An exposed strand edge offers a binder unpaired backbone groups, but here that edge lies between nonpolar side chains and scattered charges. A binder has to satisfy the backbone, cover the greasy patches and place its own charges beside opposite ones, all at once. The target was a glutaredoxin domain-containing protein from a Bacteroidota bacterium, and the binder was a nanobody that reached it mostly through CDR3, with help from CDR1. Structures and binding outcomes alike were computed, and only experiments could confirm them.

Target sequence: MDFTICISPTCPTCISTLQSLEEMNVRLTVRNIDKSEHSLCPSPIIPALYQGHNLIAYGNDIIKYFDS

Starting nanobody, numbered sequentially along the chain: QVQLVESGGGPVEAGGSLRLSCAASGRTERINLMAWFRQAPGKEREFLSVLVWSDNSTSIADSVKGRFTMSRDPAKITVYLQMNGLKPEDTAVYYCAATTYTLDDNDYNDKFFNDWGQGTQVTVSS

Structure prediction before any mutation:
């Protein structure tokens, strides 16, 4: 199970999402869109959760995905 | 949920050495990375070094490469920062940080670390 979250460190919602996921014991790879190739994080909306190349959820739906 | 406590800071003369320690307690089994940062007065927090807990590999920021070395104690959840050849510009509060995440592209932005110590002051006199 290999999840990646695409975020920016200047996005408050992204940072609060990371904090929430850590409290839920979710292990992730964090990818900073300010440093990464756009093709690795093509979503126009952040935070964006990927599994491989598949967009799983973005925004507030990320927490809901793990909370179910 | 991880407590980090730094120690070993203090005054030191230029050219001298210090060894900082950071002891972790609490829910330490999920730690993936431990890192050292510093913040000088009026400056942004600066990444110094990171250790990957699973394989003990380390990375050192170019600004301190050759002078600073990071290591860990294999028997306890403790990391060290050995600082040699200290300069007045190394004066700062030094922070230990930890995260459960993997950080892609070697981007050790301080916003991606979950847990932080209170810091220890290092003051290098000329």
């Amino acid at each position: 199970m290999d999840f990646t979250i695409c975020i920016s460190p200047t996005c408050p919602t992204c940072i609060s999402t990371l904090q929430s996921l850590e409290e839920m014991n979710v292990r992730l790879t964090v990818r900073n869109i300010d440093k990464s190739e756009h093709s690795l994080c093509p979503s126009p909306i952040i935070p964006a959760l990927y599994q491989g190349h598949n967009l799983i959820a973005y925004g507030n739906d990320i927490i809901k995905y793990f909370d179910s | 949920q991880v407590q980090l406590v730094e120690s070993g800071g203090g005054p030191v003369e230029a050219g001298g050495s210090l060894r900082l320690s950071c002891a972790a307690s609490g829910r330490t089994e999920r730690i993936n990375l431990m890192a050292w940062f510093r913040q000088a007065p009026g400056k942004e927090r600066e990444f110094l070094s990171v250790l990957v807990w699973s394989d003990n590999s380390t990375s050192i920021a170019d600004s301190v490469k050759g002078r600073f070395t990071m290591s860990r104690d294999p028997a306890k959840i403790t990391v060290y920062l050995q600082m040699n050849g200290l300069k007045p510009e190394d004066t700062a509060v030094y922070y230990c940080a930890a995260t459960t995440y993997t950080l892609d592209d070697n981007d050790y932005n301080d916003k991606f670390f979950n847990d932080w110590g209170q810091g220890t002051q290092v003051t290098v006199s000329s």

In the starting model, binder residues T102 and D104 paired through their backbones with the target strand around V30. Binder Y101 lay over the target's L18, E22, L28 and V30, while F112 covered I7, P9, V30 and N32. Binder R30, in CDR1, reached E22 and N25 of the target. This design was the first current lead.

With Y to F at position 101, recognition of the target was predicted to improve. Y101 had lain against target L18, E22, L28 and V30, with side-chain hydrogen bonds to the backbone of L18 and E22. F101 kept the four neighbors and lost the hydrogen bonds. Burying the hydroxyl probably cost more than those bonds returned. F101 was carried forward.

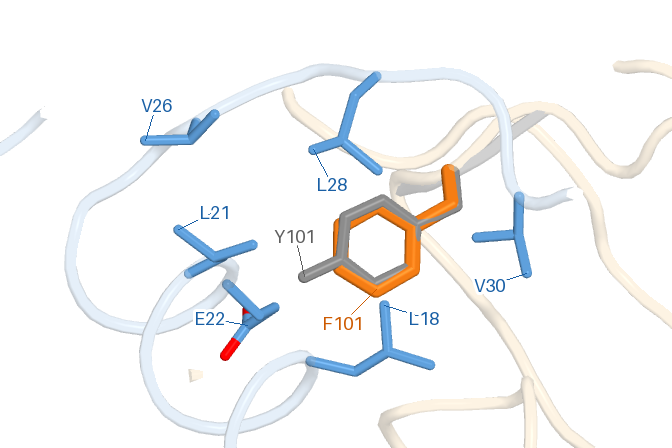
Y to F at position 101, old side chain gray and new one orange, with target residues L18, L21, E22, V26, L28 and V30 in blue. These views use one predicted model apiece and draw its polar contacts as dashes; the text follows the consensus of the predictions, so the two can differ.

My guess, from the prediction, was that N to V at position 109 weakened binding severely. N109 in CDR3 had rested against the target's P9. The variant could not be placed on the target with any confidence, so there were no new contacts to compare and the cause stayed open. The current lead was unchanged.

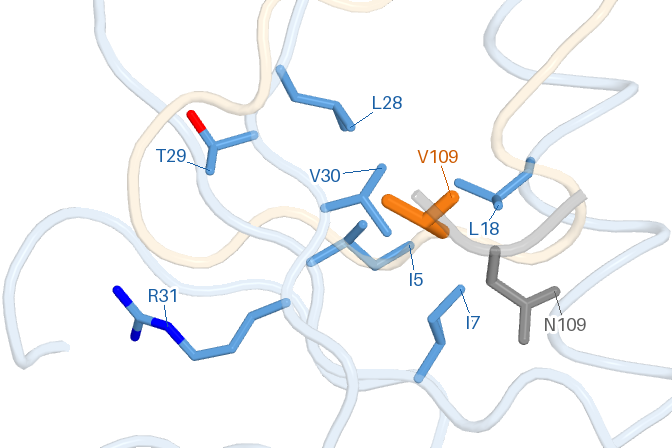
N to V at position 109, laid onto the earlier design's pose, near target residues including L18, L28, V30 and R31.

Taken as a group, D to R at position 104, D to I at 105 and N to S at 114 appeared, by prediction, to disfavor binding strongly. In the current lead, D104 formed a salt bridge with the target's R31 and paired with V30 through its backbone, D105 hydrogen-bonded to S36, and N114 touched E22. The variant gave no trustworthy pose. Arginine at 104 would probably have met R31 with like charge, but the three substitutions could not be separated. None was kept.

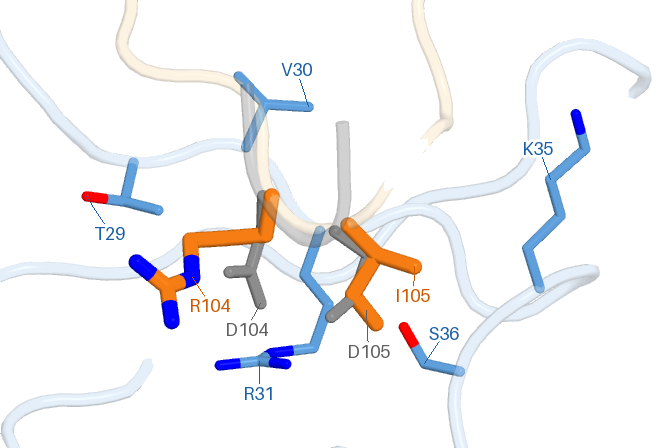
D to R at position 104 and D to I at position 105, with target residues T29, V30, R31, K35 and S36.

CDR1, R to T at position 30 in the binder: predicted to leave binding to the target as is. R30 had held target E22 by a salt bridge and a hydrogen bond to its backbone, and had also bonded to N25. T30 gave all that up, keeping only its own backbone's hydrogen bond to the target's R27. The arginine's contacts were perhaps offset by the cost of stripping water from its charge. The current lead kept R30.

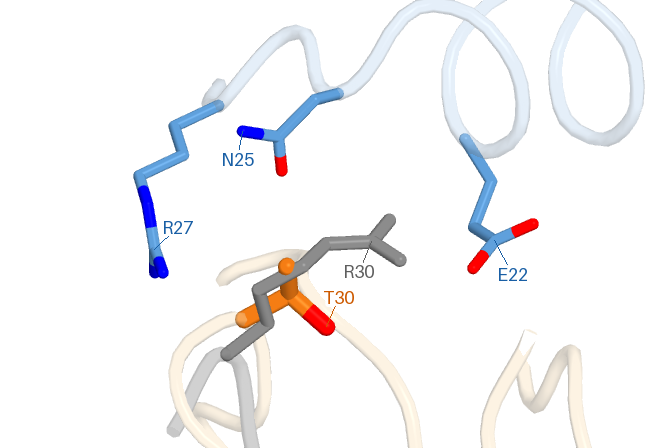
R to T at position 30, with target residues E22, N25 and R27.

The R to E variant at position 30 was set against the current lead, and its predicted binding was indistinguishable. The arginine's links to target E22 and N25 disappeared, and E30 formed a salt bridge with the target's R27 instead, beside the backbone hydrogen bond already there. Binder F101 also gained contact with L21. One charge pair had replaced another, which may be why little changed. R30 stayed.

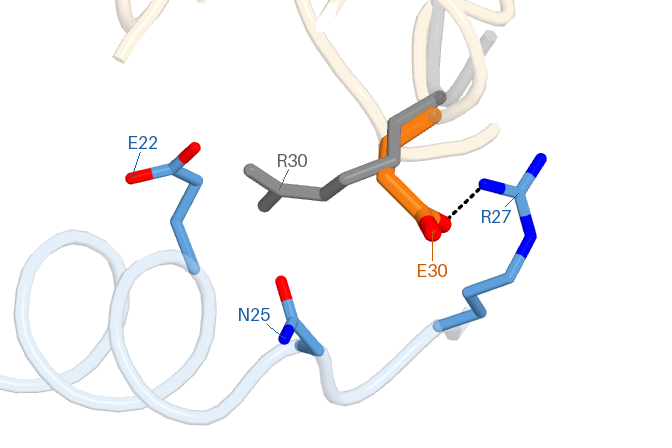
R to E at position 30, with target residues E22, N25 and R27.

Change: T to N at position 102. Predicted effect on the binder's hold on the target: neither tighter nor looser. T102 paired through its backbone with target L28 and V30 and leaned on T29. N102 preserved all of this and added a hydrogen bond to T29. That extra bond probably did little more than replace one with water. T102 was retained.

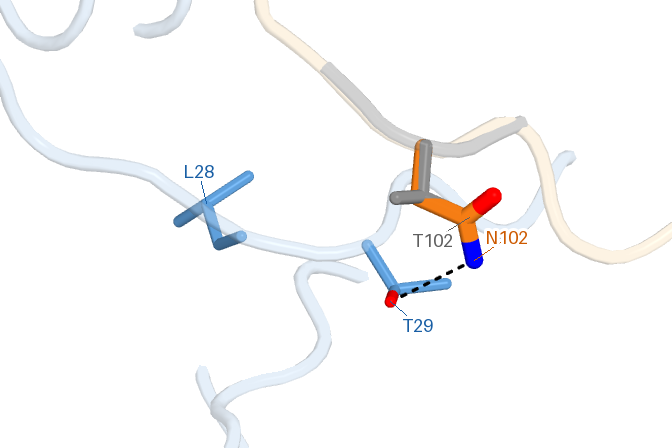
T to N at position 102, with target residues L28 and T29.

With N to F at position 114, recognition of the target was predicted to improve. N114 had touched only E22 on the target's helix, whereas F114 spread over L18, Q19 and E22. Elsewhere, binder E29 gained a backbone hydrogen bond to R27, T100 came against E22, and F101 reached L21. The larger nonpolar side chain probably covered more of the helix. F114 joined F101 in the current lead.

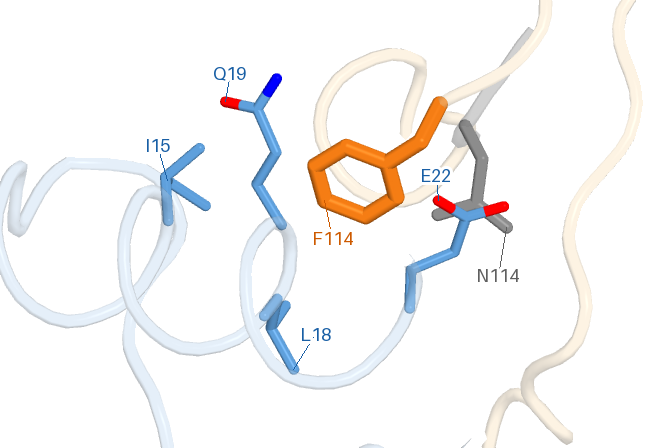
N to F at position 114, with target residues I15, L18, Q19 and E22.

My guess, again from the prediction, was that T to A at position 100, T to V at 102 and F to S at 114 together weakened binding. A100 lost T100's contact with target E22 and only grazed R27. V102 kept its strand pairing and its contact with T29. S114 met E22 alone, and binder F101 and F112 lost L21 and I15 respectively. The smaller side chains probably left part of the helix uncovered, though no single substitution could be blamed. The current lead stood.

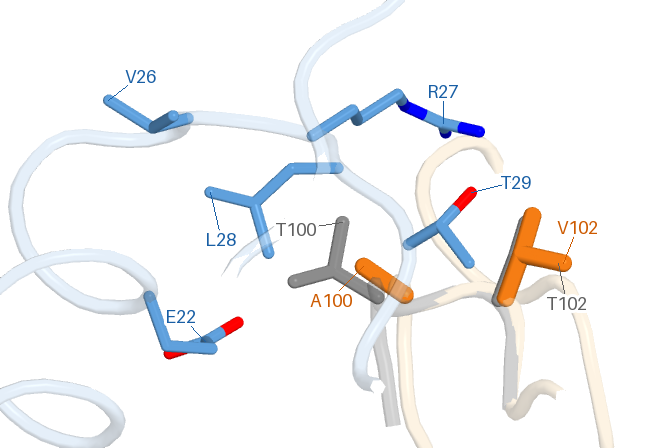
T to V at position 102 and T to A at position 100, with target residues E22, V26, R27, L28 and T29.

Taken on its own, I to W at position 31 appeared, by prediction, to be binding-neutral. I31 in CDR1 came only marginally near the target's R27, and W31 did the same. With so little contact on either side of the change, even a much larger aromatic ring had scant opportunity to matter. I31 was kept.

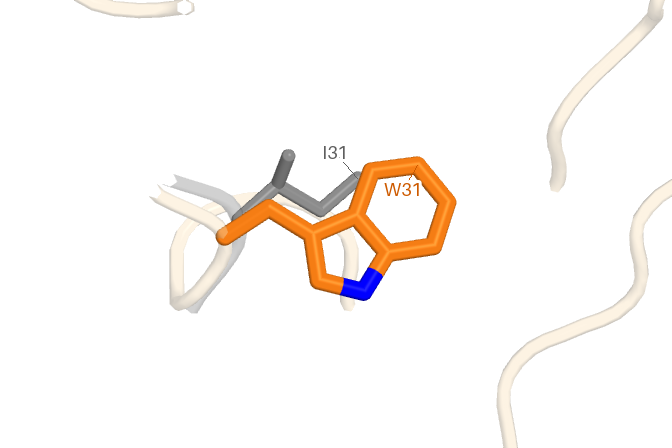
I to W at position 31, where no target residue is close enough to be drawn.

CDR3, F to Y at position 101, D to E at 104 and F to N at 114 in the binder: predicted to weaken binding to the target. Y101 regained hydrogen bonds to the backbone of target L18 and E22 but lost L21. E104 reproduced every contact of D104, including the salt bridge with R31. N114 retreated to E22 alone. The losses probably lay in nonpolar cover at 101 and 114, though the group was not resolved. The current lead was unchanged.

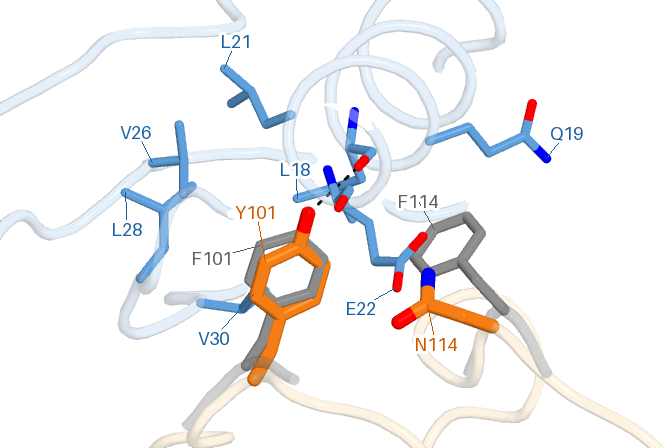
F to Y at position 101 and F to N at position 114, with target residues including L18, Q19, L21, E22, L28 and V30.

The F to D variant at position 101 was set against the current lead, and its predicted binding was inferior. F101 had covered target L18, L21, E22, L28 and V30. D101 kept only L28 and V30, with a hydrogen bond to the backbone of L28, and brought its negative charge close to that of E22. A charged side chain was probably a poor substitute for a ring in this largely nonpolar spot. F101 remained.

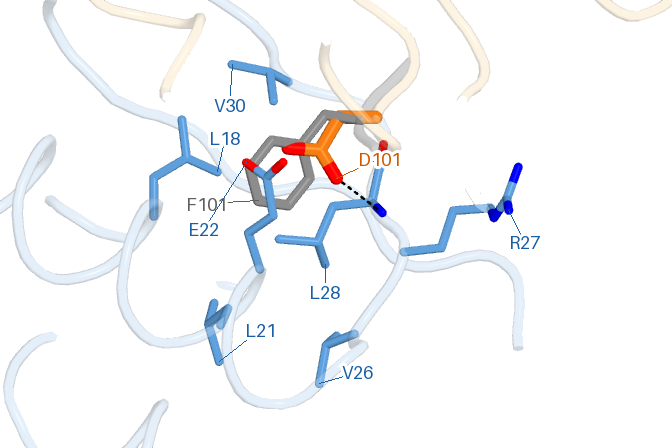
F to D at position 101, with target residues including L18, L21, E22, L28 and V30.

Change: F to H at position 114. Predicted effect on the binder's hold on the target: looser. H114 kept E22 but lost the target's L18 and Q19. Binder E29 lost its backbone hydrogen bond to R27, and F101 its contact with L21. Histidine is aromatic too, but smaller and more polar, so it probably covered the helix less well. F114 was retained.

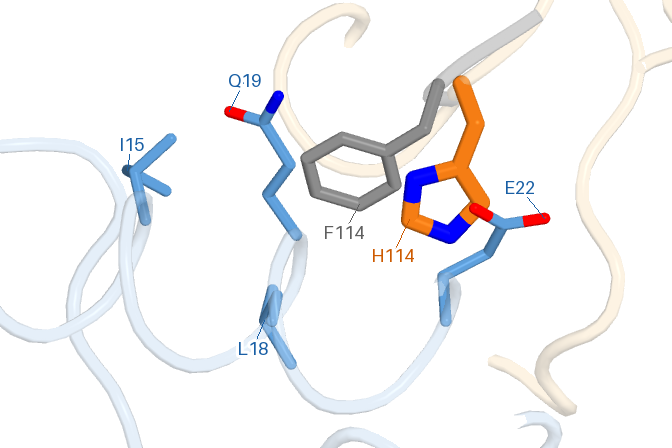
F to H at position 114, with target residues I15, L18, Q19 and E22.

With T to K at position 100, F to V at 114 and D to L at 115, recognition of the target was predicted to deteriorate sharply. K100 gained side-chain hydrogen bonds to the backbone of target L21, E22, M24 and V26. V114 still met L18, Q19 and E22, and L115 replaced a like-charge approach to E22 with contact. Against that, CDR1 lost its backbone hydrogen bonds to R27. These contacts did not explain so large a drop. None of the three was kept.

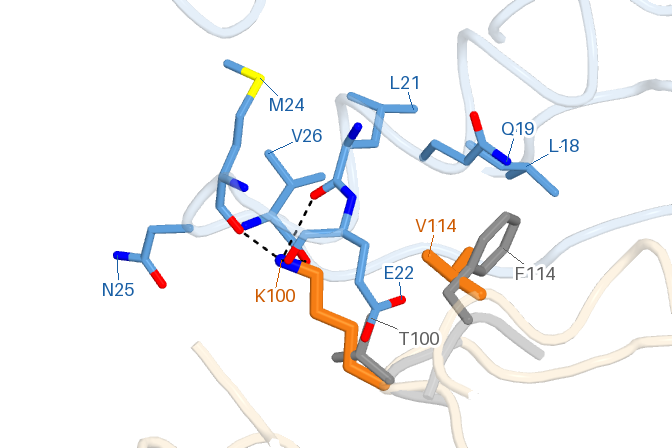
T to K at position 100 and F to V at position 114, with target residues including L18, Q19, L21, E22, M24 and V26.

My guess, on the model's evidence, was that D to R at position 107 weakened binding. In the current lead, D107 hydrogen-bonded to target N32 and formed a salt bridge with K35. R107 lost both and put a positive charge near K35's own. Replacing attraction with repulsion was the likely reason. D107 stayed.

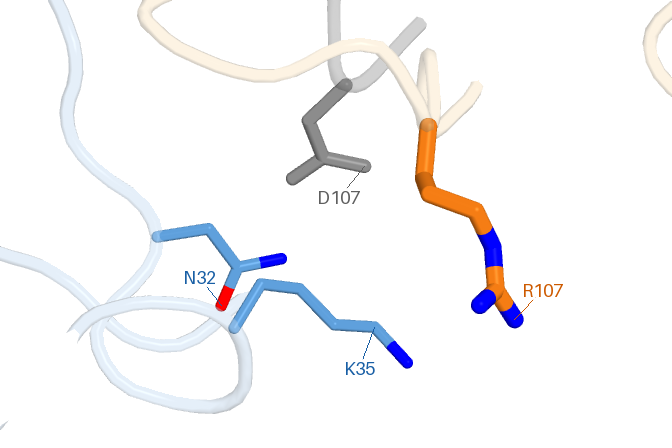
D to R at position 107, with target residues N32 and K35.

Taken together, R to N at position 30, L to R at 103 and D to V at 104 appeared, by prediction, to disfavor binding strongly. N30 kept a hydrogen bond to target N25 but lost E22. R103 only skimmed T29 and V30, where L103 had sat firmly against V30. V104 lost both the salt bridge with R31 and the backbone pairing with V30. Losing the acid opposite R31 probably hurt, but the shares of blame were unknown. The current lead was unchanged.

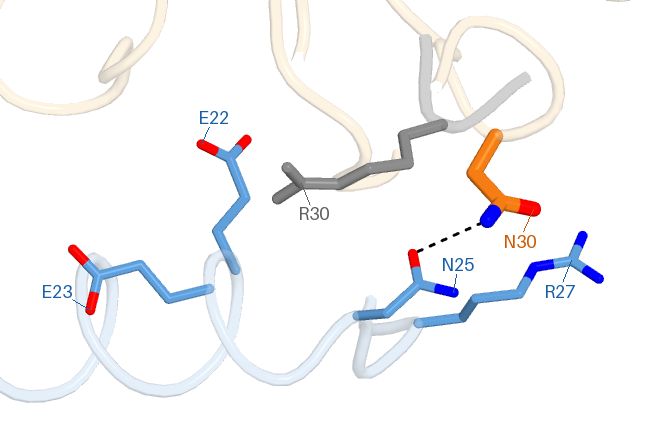
R to N at position 30, with target residues E22, E23, N25 and R27.

CDR3, F to V at position 101, D to Y at 105 and F to L at 112 in the binder: predicted to weaken binding to the target greatly. V101 and L112 each kept only V30 of the target residues their phenylalanines had covered. Y105 exchanged a hydrogen bond to S36 for contact with S36 and L40. Two rings had given way to smaller side chains, which probably exposed much of the nonpolar surface, though the effects were not separated. All three were dropped.

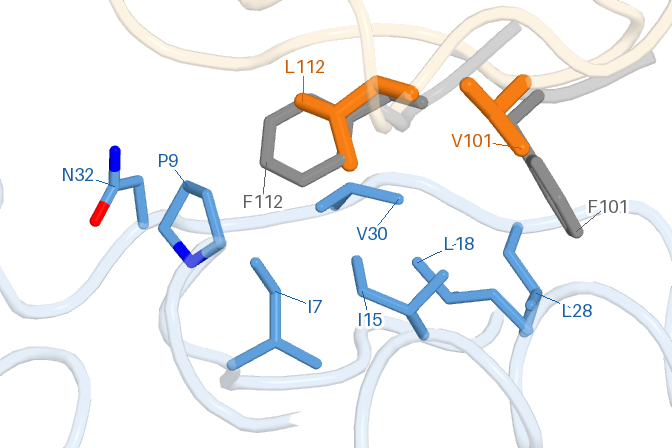
F to L at position 112 and F to V at position 101, with target residues including I7, P9, I15, L18, L28 and V30.

The variant with R to L at position 30, F to Y at 101 and F to N at 112 was set against the current lead, and its predicted binding was inferior. L30 kept only N25. Y101 again exchanged contact with L21 for hydrogen bonds to the backbone of L18 and E22. N112 merely brushed target I7, L18 and V30, where F112 had covered six residues. A small polar side chain probably suited that nonpolar pocket poorly, but the group hid each share. The current lead stood.

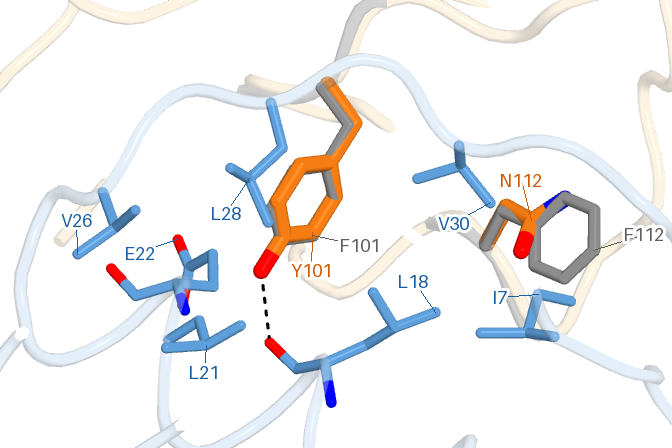
F to Y at position 101 and F to N at position 112, with target residues including I7, L18, L21, E22, L28 and V30.

Change: F to A at position 101. Predicted effect on the binder's hold on the target: far looser. A101 made only faint contact with target L28 and V30, and L18, L21 and E22 were left without it. The strand pairing by T102 and D104 survived, so the loss probably came from the missing ring itself. F101 was retained.

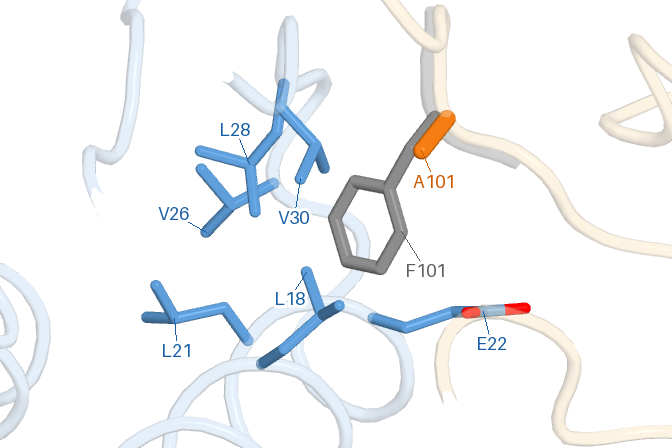
F to A at position 101, with target residues L18, L21, E22, V26, L28 and V30.

With T to G at position 100, D to E at 104 and F to Y at 112, recognition of the target was predicted to improve. G100 exchanged its side-chain contact with E22 for a backbone hydrogen bond to the same residue. E104 kept the salt bridge with R31 and the pairing with V30. Y112 still covered I7, P9, I15, L18 and V30, and now hydrogen-bonded to N32. That bond, made without giving up nonpolar cover, may have helped, but the three were not tested apart. All were carried forward.

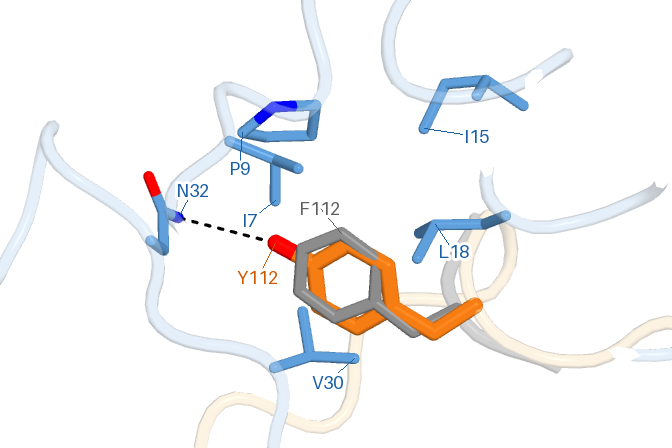
F to Y at position 112, with target residues I7, P9, I15, L18, V30 and N32.

This last variant was the overall best, predicted to bind far better than the starting design. It carried G100, F101, E104, Y112 and F114.

Final nanobody: QVQLVESGGGPVEAGGSLRLSCAASGRTERINLMAWFRQAPGKEREFLSVLVWSDNSTSIADSVKGRFTMSRDPAKITVYLQMNGLKPEDTAVYYCAATGFTLEDNDYNDKYFFDWGQGTQVTVSS

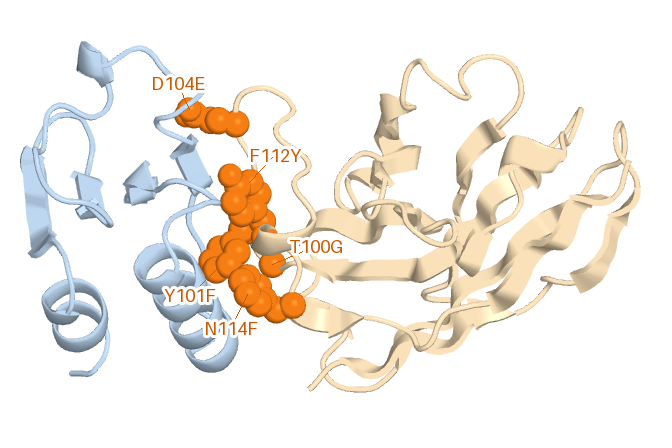
The whole final complex, target pale blue and binder pale orange, with the side chains that differ from the start as orange spheres.

For this target, the predictions favored a binder that paired its backbone with the strand at L28 and V30 and placed large aromatic side chains on either side. Position 101 gave the clearest lesson: phenylalanine was preferred over tyrosine, and aspartate or alanine did worse still as replacements for a ring among L18, L21, L28 and V30. Position 114 also favored phenylalanine, over both asparagine and histidine, against L18 and Q19. Position 112 appeared to need a broad aromatic. Tyrosine was in the best design, while leucine and asparagine occurred only in weakened groups.

Charge mattered at the strand's far end. An acid at 107 suited K35, and arginine there was predicted to hurt. An acid at 104 suited R31; both aspartate and glutamate made that salt bridge, though no variant tested 104 alone. Positions 30, 31 and 102 tolerated the single substitutions tried, so they seemed poor places to seek large gains. Valine at 109 was best avoided, for reasons the contacts did not reveal. The effects at 100, 103, 105 and 115 remained tied up with their companions. Above all, the predictions warned against shrinking the rings or putting charge beneath them, and against counting hydrogen bonds as gains when nonpolar cover was lost in exchange.